# Fitting an antibody to a charged patch on a DUF1653 protein

A lysine sits in a loop of our target, between a tyrosine and a glycine, with an arginine just beyond. What should an antibody offer such a spot? The target is a bacterial DUF1653 domain-containing protein, and the binder is an antibody Fv. Every structure and binding outcome here is computed rather than measured.

Target sequence: MQLGIYRHYKGREYLVIGIAKYEENLEDMVIYQALYDDYTLWARKREVFEEQVDIPEAGYSGPRFQFVRPFTPEDLVAHPQALWTAR

Starting design: VH: EVQLVESGGGLVQPGGSLRLSCAASGFTFSAKRLHWVRQAPGKGLEWVAYIGITFDPKSYADSVKGRFTISADTSKNTAYLQMNSLRAEDTAVYYCARFFSDHDEDGKRPGDDDEDYWGQGTLVTVSS VL: DIQMTQSPSSLSASVGDRVTITCRASQSIFFFLAWYQQKPGKAPKLLIYSAFDLESGVPSRFSGSRSGTDFTLTISSLQPEDFATYYCQQYLSYPETFGQGTKVEIK

Folding the sequences together gives this model.
């Protein structure tokens, strides 16, 4: 899974930070941060995050989250609350 | 059982100040965003400001920047709108609202009662 | 800032009529468009969110559609309780903005 900026099919963007194990059952959880509003940190089952969706009323068929690009230092100007570290 | 109750409206002269309160009940105040929306008599809705509780971000409409300050006191489960340098065009009913969250494919967060909630409104009249 | 241009500003209609109200965004807002109904002396009530999705308890005669930056609210068969003012709202980015409103009146 590539880390960086993903776009939800509804149009909002998220920073995927990594994959964590849910301690109780060892499921892979994608850890991602909203790049809007309160910059909330979310977790979702990897299989759900990566799935294909078909939304007929919106005319959309494709990935739930589409990789856009890696997060860059320039992105911190627009998103100063992003949980991102240069490596 | 979510309830938002505005108070603090009234008559004030131009250049004056007023503080509105929005008392919340039935939800975890620190986990939700709160908005102020106003409606001048006979006019449409205008978004005024928001406060994000978790990271304390704030944003204001251009018409009120520098004059209005939104804040919150989580110990009292209450948000505030401090209005300074009031003008006649600030005359409106002021609503506080907790807008629905649209964070995933269903438009709402699963397992939360993340419905749209509005207070009853409080009237602010700015007149000499 | 994203401007929302709503039309018409008012319309007269009879019970049973099909009513359409349009809202145009000044730039792409994707699906982040809500429709509200407001009756005199009351706070607005959410009808539709995400451009298409009915809020819980909203009758199926209400529907939303999108073509690019043009959004439409349709009431398929107007009922007496639907005489109200309707607003669109973009909630993609701050400042969140409303259309000017459409008053639906009895003919």
């Amino acid at each position: 899974m590539q880390l960086g900026i993903y776009r939800h099919y509804k149009g909002r963007e998220y920073l995927v930070i990594g994959i964590a194990k849910y301690e109780e059952n060892l499921e892979d959880m994608v850890i991602y941060q909203a790049l809007y509003d309160d910059y909330t940190l979310w977790a979702r089952k990897r299989e759900v995050f990566e799935e294909q969706v078909d939304i007929p009323e919106a005319g959309y068929s494709g990935p739930r989250f589409q990789f856009v690009r890696p997060f860059t230092p320039e992105d911190l100007v627009a998103h100063p609350q992003a949980l991102w570290t240069a490596r | 059982e979510v309830q938002l109750v505005e108070s603090g409206g009234g008559l004030v002269q131009p250049g004056g100040s007023l503080r509105l309160s929005c008392a919340a009940s039935g939800f975890t105040f620190s986990a939700k965003r709160l908005h102020w929306v106003r409606q001048a008599p006979g006019k449409g809705l205008e978004w005024v400001a928001y406060i994000g509780i978790t990271f304390d971000p704030k944003s204001y409409a251009d018409s009120v920047k520098g004059r209005f300050t939104i804040s919150a006191d989580t110990s009292k489960n209450t948000a505030y709108l401090q209005m300074n340098s009031l003008r006649a065009e600030d005359t409106a009913v002021y609503y506080c609202a907790r807008f629905f969250s649209d964070h995933d494919e269903d438009g709402k967060r699963p397992g939360d009662d993340d419905e749209d909630y509005w207070g009853q409104g409080t009237l602010v009249t700015v007149s000499s | 800032d994203i401007q929302m241009t709503q039309s018409p500003s008012s319309l007269s209609a009879s019970v049973g009529d099909r009513v359409t109200i349009t809202c145009r965004a000044s730039q792409s807002i994707f699906f982040f468009l809500a429709w509200y109904q407001q009756k005199p002396g009351k706070a607005p009530k959410l009808l539709i969110y995400s451009a298409f999705d009915l809020e819980s308890g909203v009758p199926s005669r209400f529907s939303g559609s999108r073509s690019g930056t043009d959004f439409t609210l349709t009431i398929s068969s107007l009922q007496p309780e639907d005489f109200a003012t309707y607003y669109c709202q973009q909630y993609l980015s701050y400042p969140e903005t409303f259309g000017q409103g459409t008053k639906v009146e009895i003919k």

Heavy- and light-chain residues carry the prefixes H: and L:, numbered sequentially along each chain, and target residues have no prefix. Our lysine is K10. The binding loops, or CDRs, meet it along with R12, R44, R64 and the acidic pair D37 and D38. Each mutant is compared with the working design, the best so far.

## H:Y50K, H:G52A and H:P57F

Would these CDR-H2 replacements help or hurt the interaction with the target?

Prediction: Neither, really. The original residues only graze the target around D38. A lysine might suit that acidic loop, but the mutant cannot be placed reliably, so its contacts are unknown. The starting design stays.

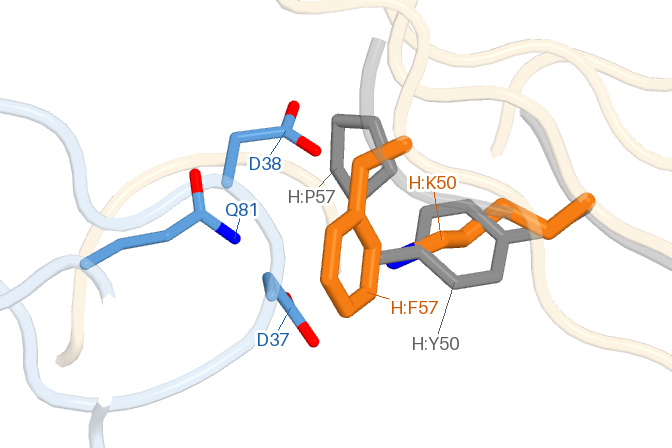
H:P57F and H:Y50K, laid onto the earlier pose near D37, D38 and Q81, with old side chains gray, new ones orange and target residues blue. In every panel, a dashed line is a polar contact in that particular model; the text goes by what most predictions agree on, which may be fewer bonds.

## L:F30S and L:S50I

Do you think L:F30S with L:S50I pushes affinity up or down?

Prediction: Neither direction, it seems. The replacements remove a CDR-L1 ring lying against G11 and a CDR-L2 hydroxyl bonded to K10. The mutant's pose is too uncertain to show whether anything compensates, and neither is kept.

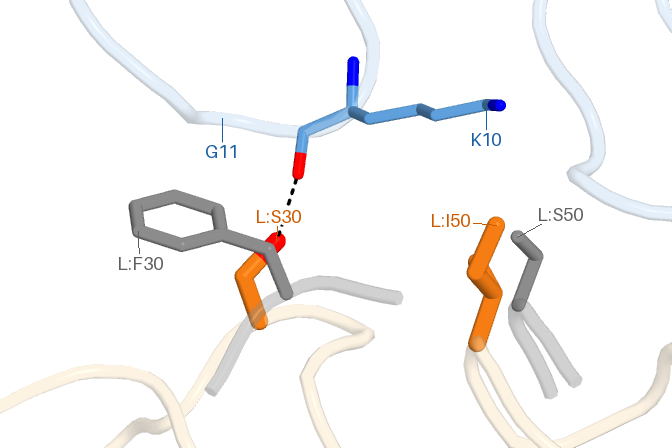
L:F30S and L:S50I beside K10 and G11.

## L:Y91D

How would you characterise the binding outcome of L:Y91D, in CDR-L3?

Prediction: Impaired binding. The tyrosine hydrogen-bonds to R12 through backbone. Aspartate seems a natural partner for arginine, but no dependable pose emerges to explain the setback. Tyrosine stays.

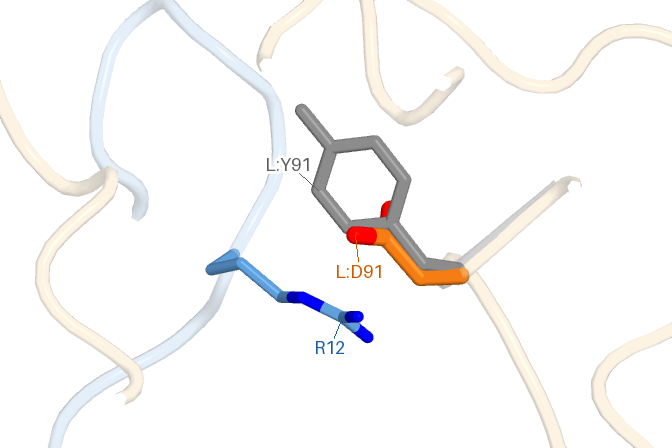
L:Y91D beside R12.

## H:G107F and L:S50D

Do H:G107F and L:S50D undermine what the working design already does well?

Prediction: No, the mutant keeps pace. H:G107, in CDR-H3, has no lasting target contact, while L:S50 bonds to K10. An aspartate could pair with that lysine, but the pose is unresolved. Neither replacement is adopted.

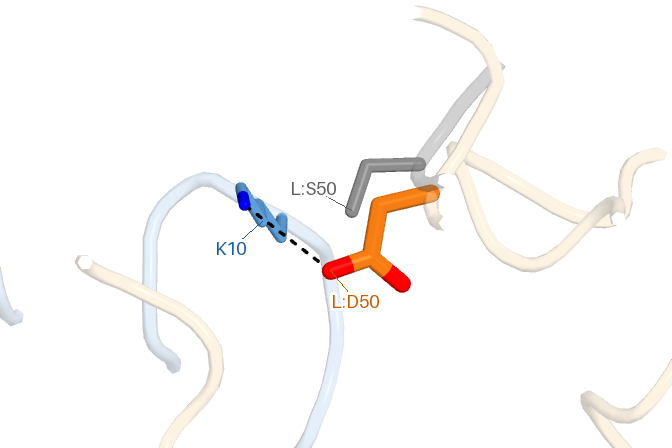
L:S50D beside K10.

## H:R33I, L:F32M and L:E96R

Would this trio help or hurt the interaction?

Prediction: Help, and by a lot. In CDR-H1, isoleucine still rests against D37 and D38 but gives up the arginine's salt bridge to D37. CDR-L3 now supplies that bridge: L:R96 reaches D37, despite lying near the positive R12, where the glutamate had no stable contact. In CDR-L1, methionine keeps the phenylalanine's contact with K10 and R12 but leaves G11.

CDR-H2 also engages, with H:Y50 against D37 and backbone hydrogen bonds linking H:I53 and H:T54 to D38. Moving the positive charge may let this loop settle closer, though no replacement can be credited alone. All three enter the working design.

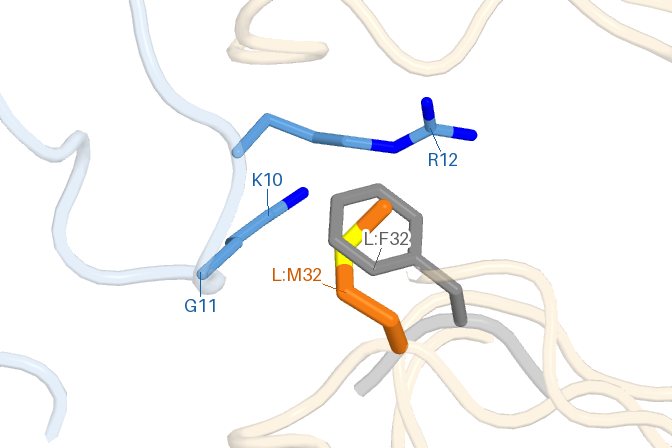
L:F32M beside K10, G11 and R12.

## H:D104Y and L:F31R

What is your view: do H:D104Y and L:F31R send affinity up or down?

Prediction: Down, sharply. In CDR-H3, tyrosine reaches W42 and forms a backbone hydrogen bond with K10, but forfeits the aspartate's salt bridge to R44. The H:D106 bridge to R64 goes too, although H:E105 gains one. In CDR-L1, phenylalanine lies against Y9, K10 and A58, bonding backbone to backbone with K10; arginine retains only the packing with K10. Removing an acid and adding a base probably suits this positive surface poorly. Both are discarded.

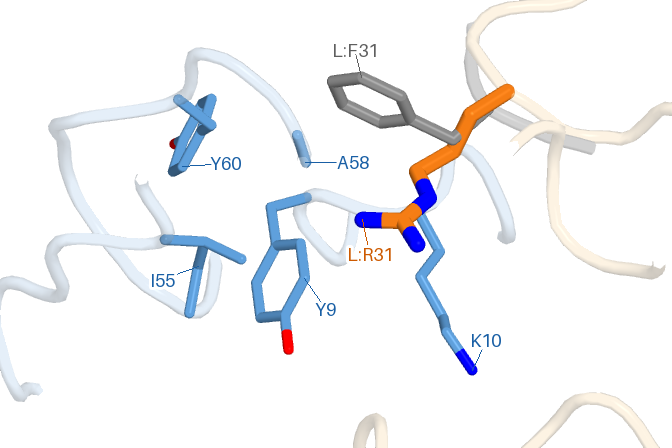
L:F31R among Y9, K10, I55, A58 and Y60.

## H:T54I, L:F30H and L:S50I

How would you describe binding after these three replacements?

Prediction: Impaired binding. Histidine keeps L:F30's contacts with R7 and G11 and adds a hydrogen bond to R7. But both isoleucines remove hydroxyls. L:I50 touches K10 without bonding to it, and H:I54 loses the threonine's backbone and side-chain bonds to D38, taking H:I53's bond with them. The loosened CDR-H2 is a plausible cause, though not an isolated one. None is kept.

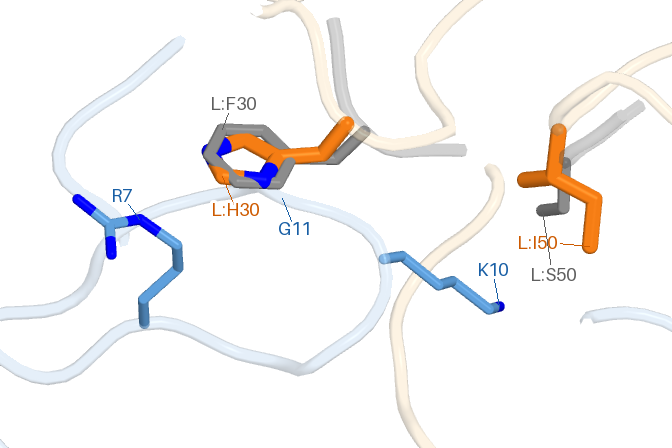
L:F30H and L:S50I beside R7, K10 and G11.

## L:F30Q

Does L:F30Q, on its own, undermine the working design?

Prediction: No, it holds level. Phenylalanine lies against R7 and G11, and glutamine against K10 and G11. A ring therefore seems optional here, but with no predicted gain, phenylalanine stays.

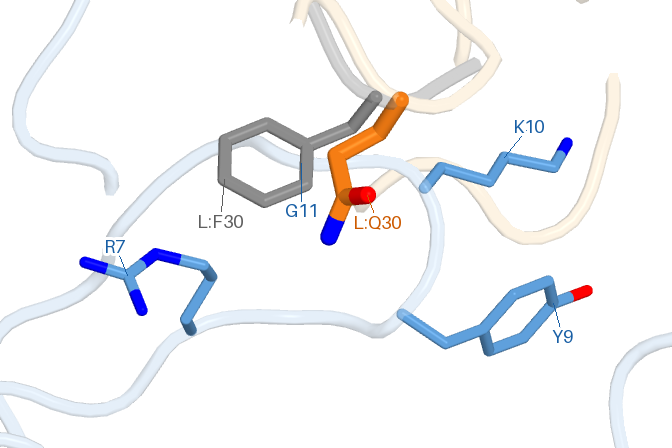
L:F30Q near R7, Y9, K10 and G11.

## H:D104G and L:F52R

Would H:D104G with L:F52R help or hurt?

Prediction: Hurt, badly. Glycine makes a backbone hydrogen bond with Y14 but has no side chain to bridge to R44. In CDR-L2, the phenylalanine covers E57 and A58 on a target helix, whereas arginine only brushes E57 despite their opposite charges. L:F31 also leaves Y9. Both mutants lacking H:D104 fare poorly, suggesting that its acid matters, though each carries a second change. The working design stands.

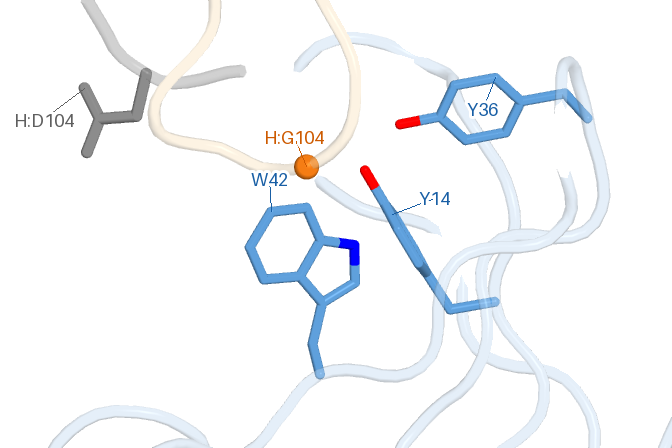
H:D104G near Y14, Y36 and W42, with the old binder laid onto the new pose.

## H:P57A and H:D102M

Would you expect H:P57A and H:D102M to raise affinity or lower it?

Prediction: Neither, apparently. Alanine trades the proline's packing with Y39 for glancing contacts, and H:I53 loses its bond to D38. In CDR-H3, H:D102 has no persistent partner by now, and methionine merely skims R12. Both positions look peripheral, and both stay as they are.

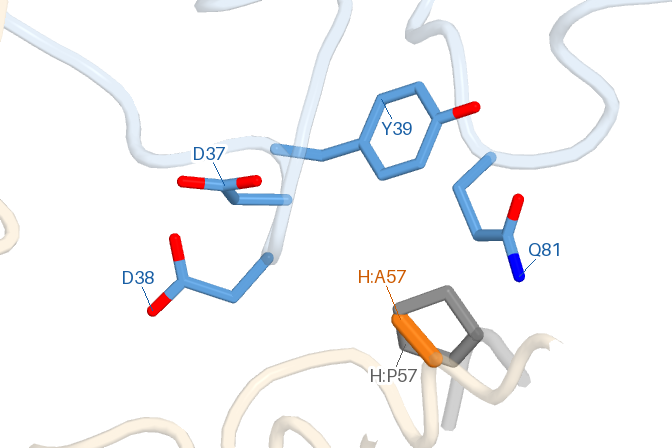
H:P57A near D37, D38, Y39 and Q81.

## H:F55N

How would you characterise the effect of H:F55N, in CDR-H2?

Prediction: Unchanged binding. The ring's packing with Y39 and Q81 gives way to an amide that hydrogen-bonds to the D38 backbone. H:P57 moves against D38, while H:I53's bond and H:T54's side-chain bond to it lapse. Gains and losses seem to cancel, and phenylalanine is retained.

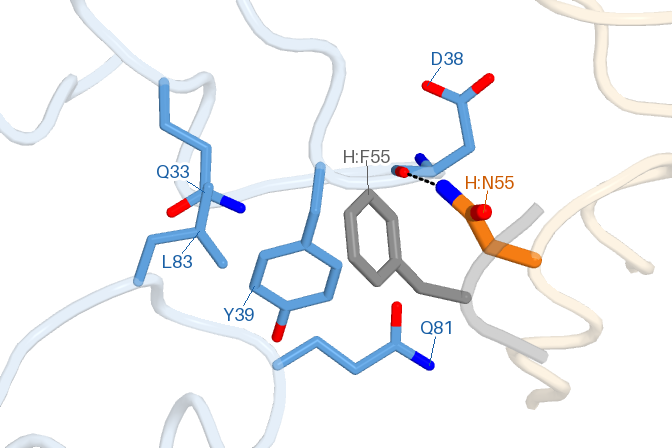
H:F55N among Q33, D38, Y39, Q81 and L83.

## H:H103Y

Does H:H103Y, in CDR-H3, erode the working design's strengths?

Prediction: No, it keeps pace. Histidine hydrogen-bonds to Y14 and Y32 and nestles against Y32 and W42. Tyrosine drops those bonds and lies against Y36 and W42, while the L:S50 and L:Y91 hydrogen bonds also disappear. This aromatic patch apparently accepts either ring. Histidine stays.

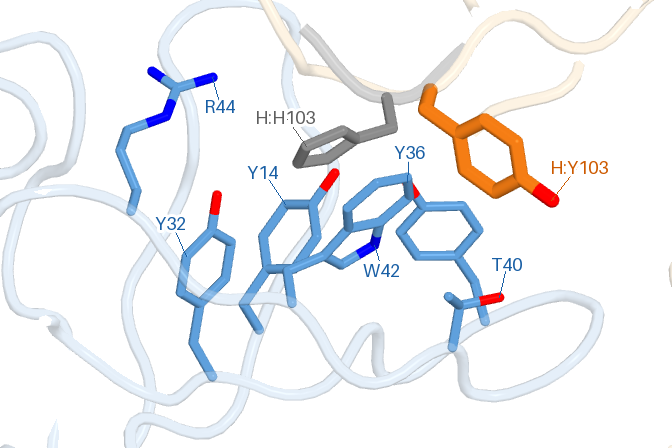
H:H103Y among Y14, Y32, Y36, W42 and R44.

## H:Y50R and L:F30L

Will H:Y50R and L:F30L help the interaction or hurt it?

Prediction: Hurt, by a wide margin. The tyrosine lies against D37 and hydrogen-bonds to its backbone. Arginine hardly reaches D37, and the bonds from H:I53 and H:T54 to D38 vanish. Leucine keeps G11 but loses R7. Since glutamine at L:30 also loses R7 without a predicted cost, suspicion falls on the arginine: opposite charge offers little without the right geometry. Neither goes forward.

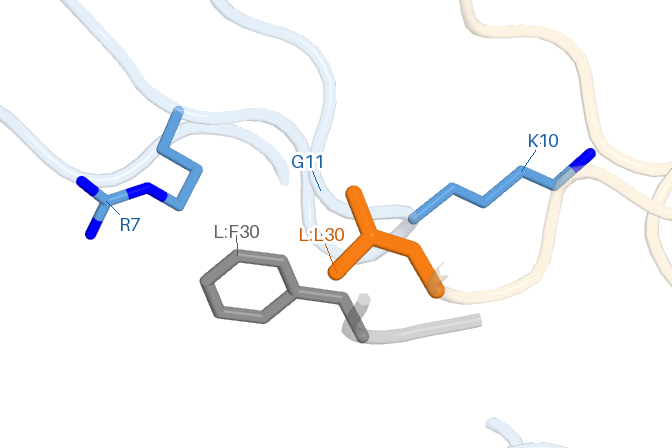
L:F30L beside R7, K10 and G11.

## L:Y91D

With the present working design, do you think L:Y91D pushes affinity up or down?

Prediction: Up. Aspartate preserves the backbone hydrogen bond to R12 and adds a salt bridge. H:E105 gains a backbone bond with K10, while L:S50 loses its bond to that lysine.

Why does the same replacement hurt the starting design? There, L:96 is glutamate, which might repel a second acid in CDR-L3; here it is arginine. That is an inference, since H:33 and L:32 differ too. L:D91 joins the working design.

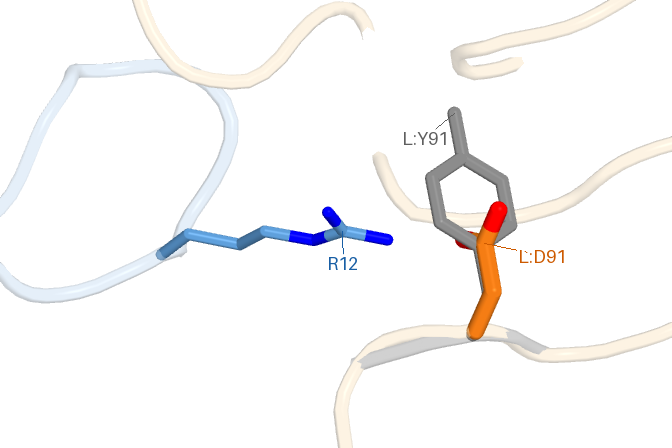
L:Y91D beside R12.

## H:Y50F and H:F55H

What binding outcome would you assign to H:Y50F with H:F55H?

Prediction: Unchanged binding. H:F50 still rests on D37, without the hydroxyl that bonds to its backbone. H:H55 gives up packing with Y39, Q81 and L83, but keeps the backbone bond with D38 and adds a side-chain bond. At H:50, the ring may matter more than the hydroxyl. Neither is adopted.

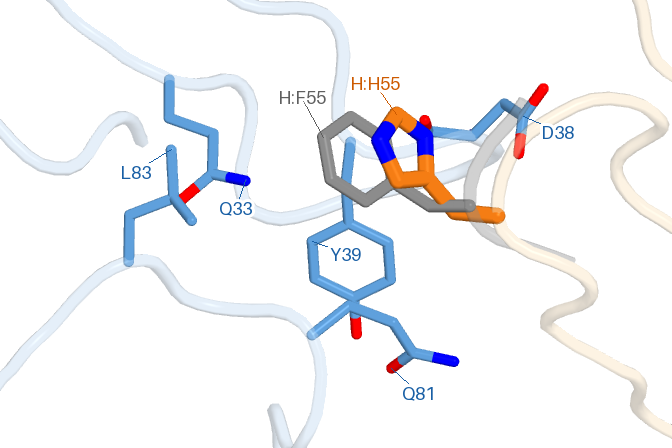
H:F55H among Q33, D38, Y39, Q81 and L83.

## H:E105D and L:F31L

Do H:E105D and L:F31L undermine what the working design does well?

Prediction: No, they build on it. In CDR-H3, the glutamate offers a backbone hydrogen bond with K10. The shorter aspartate keeps it, tucks against H8 and R12, forms a salt bridge with R12 and hydrogen-bonds to Y14. Leucine reproduces the phenylalanine's contacts with Y9, K10 and A58, and L:S50 regains its bond to K10. The contacts point to the aspartate, though it is never tried alone. Both are carried forward.

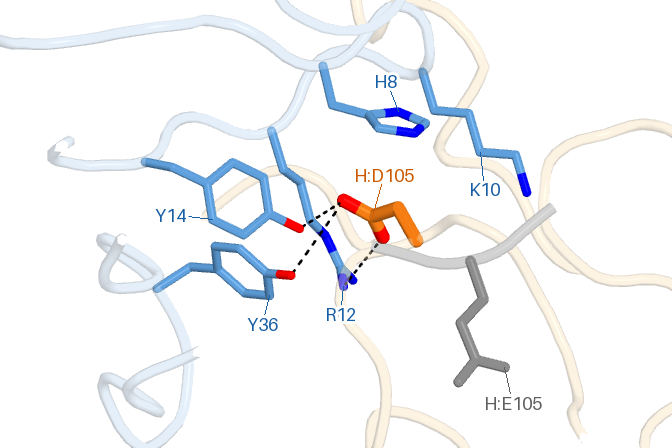
H:E105D among H8, K10, R12, Y14 and Y36, with the old binder laid onto the new pose.

## L:D53Y and L:Y94K

Would L:D53Y and L:Y94K help or hurt?

Prediction: Hurt. In CDR-L2, tyrosine touches and hydrogen-bonds to E57, but sacrifices the aspartate's salt bridge with K10. In CDR-L3, lysine loses the tyrosine's hydrogen bond to D37 and only grazes Y39 and A78. H:D105 also loses its bridge to R12. The new contacts probably cannot repay these losses, and both replacements are dropped.

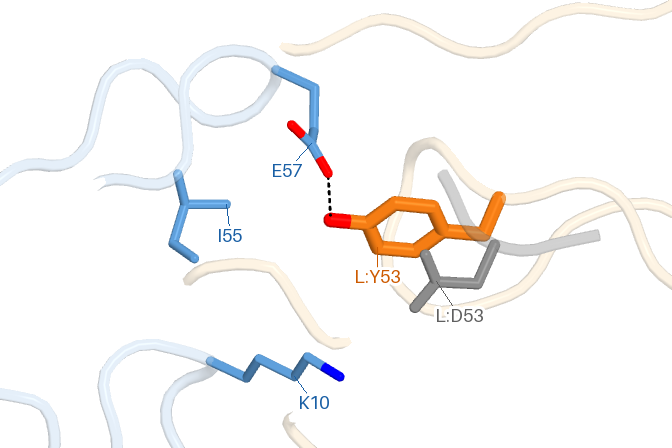
L:D53Y near K10, I55 and E57.

## H:T54P and H:S101T

In your opinion, do H:T54P and H:S101T move affinity up or down?

Prediction: Down, steeply. Proline has neither a backbone NH nor a hydroxyl, and H:54 loses its hold on D38, as do H:I53 and H:F55. In CDR-H3, threonine just brushes D37 where serine had no regular contact. Disruption of CDR-H2 is the likelier cause, echoing the H:T54I mutant. Neither is kept.

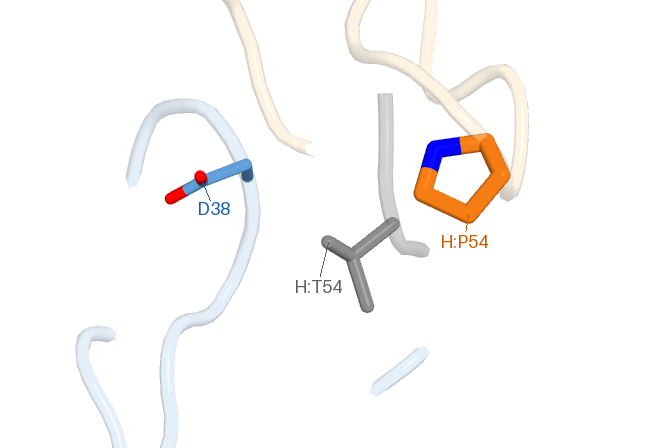
H:T54P beside D38.

## What this target wants from a binder

The best design carries H:R33I, H:E105D, L:F31L, L:F32M, L:Y91D and L:E96R. It is predicted to bind far better than the start, with a confidently modelled interface.

Final design: VH: EVQLVESGGGLVQPGGSLRLSCAASGFTFSAKILHWVRQAPGKGLEWVAYIGITFDPKSYADSVKGRFTISADTSKNTAYLQMNSLRAEDTAVYYCARFFSDHDDDGKRPGDDDEDYWGQGTLVTVSS VL: DIQMTQSPSSLSASVGDRVTITCRASQSIFLMLAWYQQKPGKAPKLLIYSAFDLESGVPSRFSGSRSGTDFTLTISSLQPEDFATYYCQQDLSYPRTFGQGTKVEIK

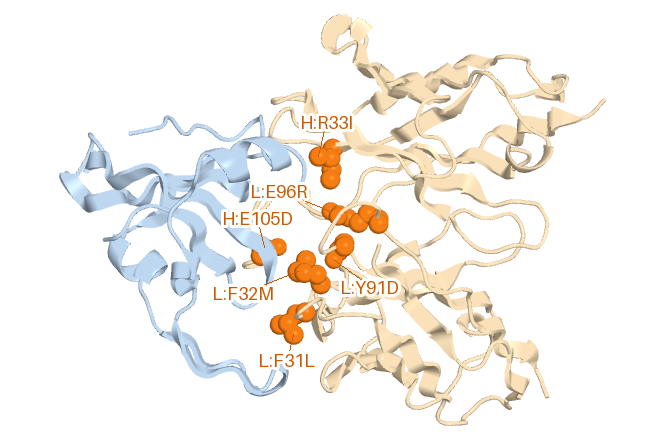
The final complex, with the target pale blue, the binder pale orange and side chains that differ from the start as orange spheres.

The predictions favor well-placed aspartates against the target's basic residues: L:D53 at K10, L:D91 and H:D105 at R12, H:D104 at R44, and H:D106 at R44 and R64. They also favor hydrophobic side chains at L:31, L:32 and L:52, covering the K10 loop and the helix at A58.

At D37, the favored arrangement is a salt bridge from L:R96, a hydrogen bond from L:Y94, and packing from H:I33 and a ring at H:50. D38 is best met by the CDR-H2 backbone, with threonine at H:54. L:30, H:55, H:57, H:102 and H:103 appear more forgiving.

The predictions disfavor losing H:D104, putting isoleucine or proline at H:54, and placing arginine at L:31, L:52 or H:50, although all of that evidence comes from combined replacements. Above all, they favor judging each charge in its surroundings: the same aspartate at L:91 is predicted to weaken one design and strengthen another.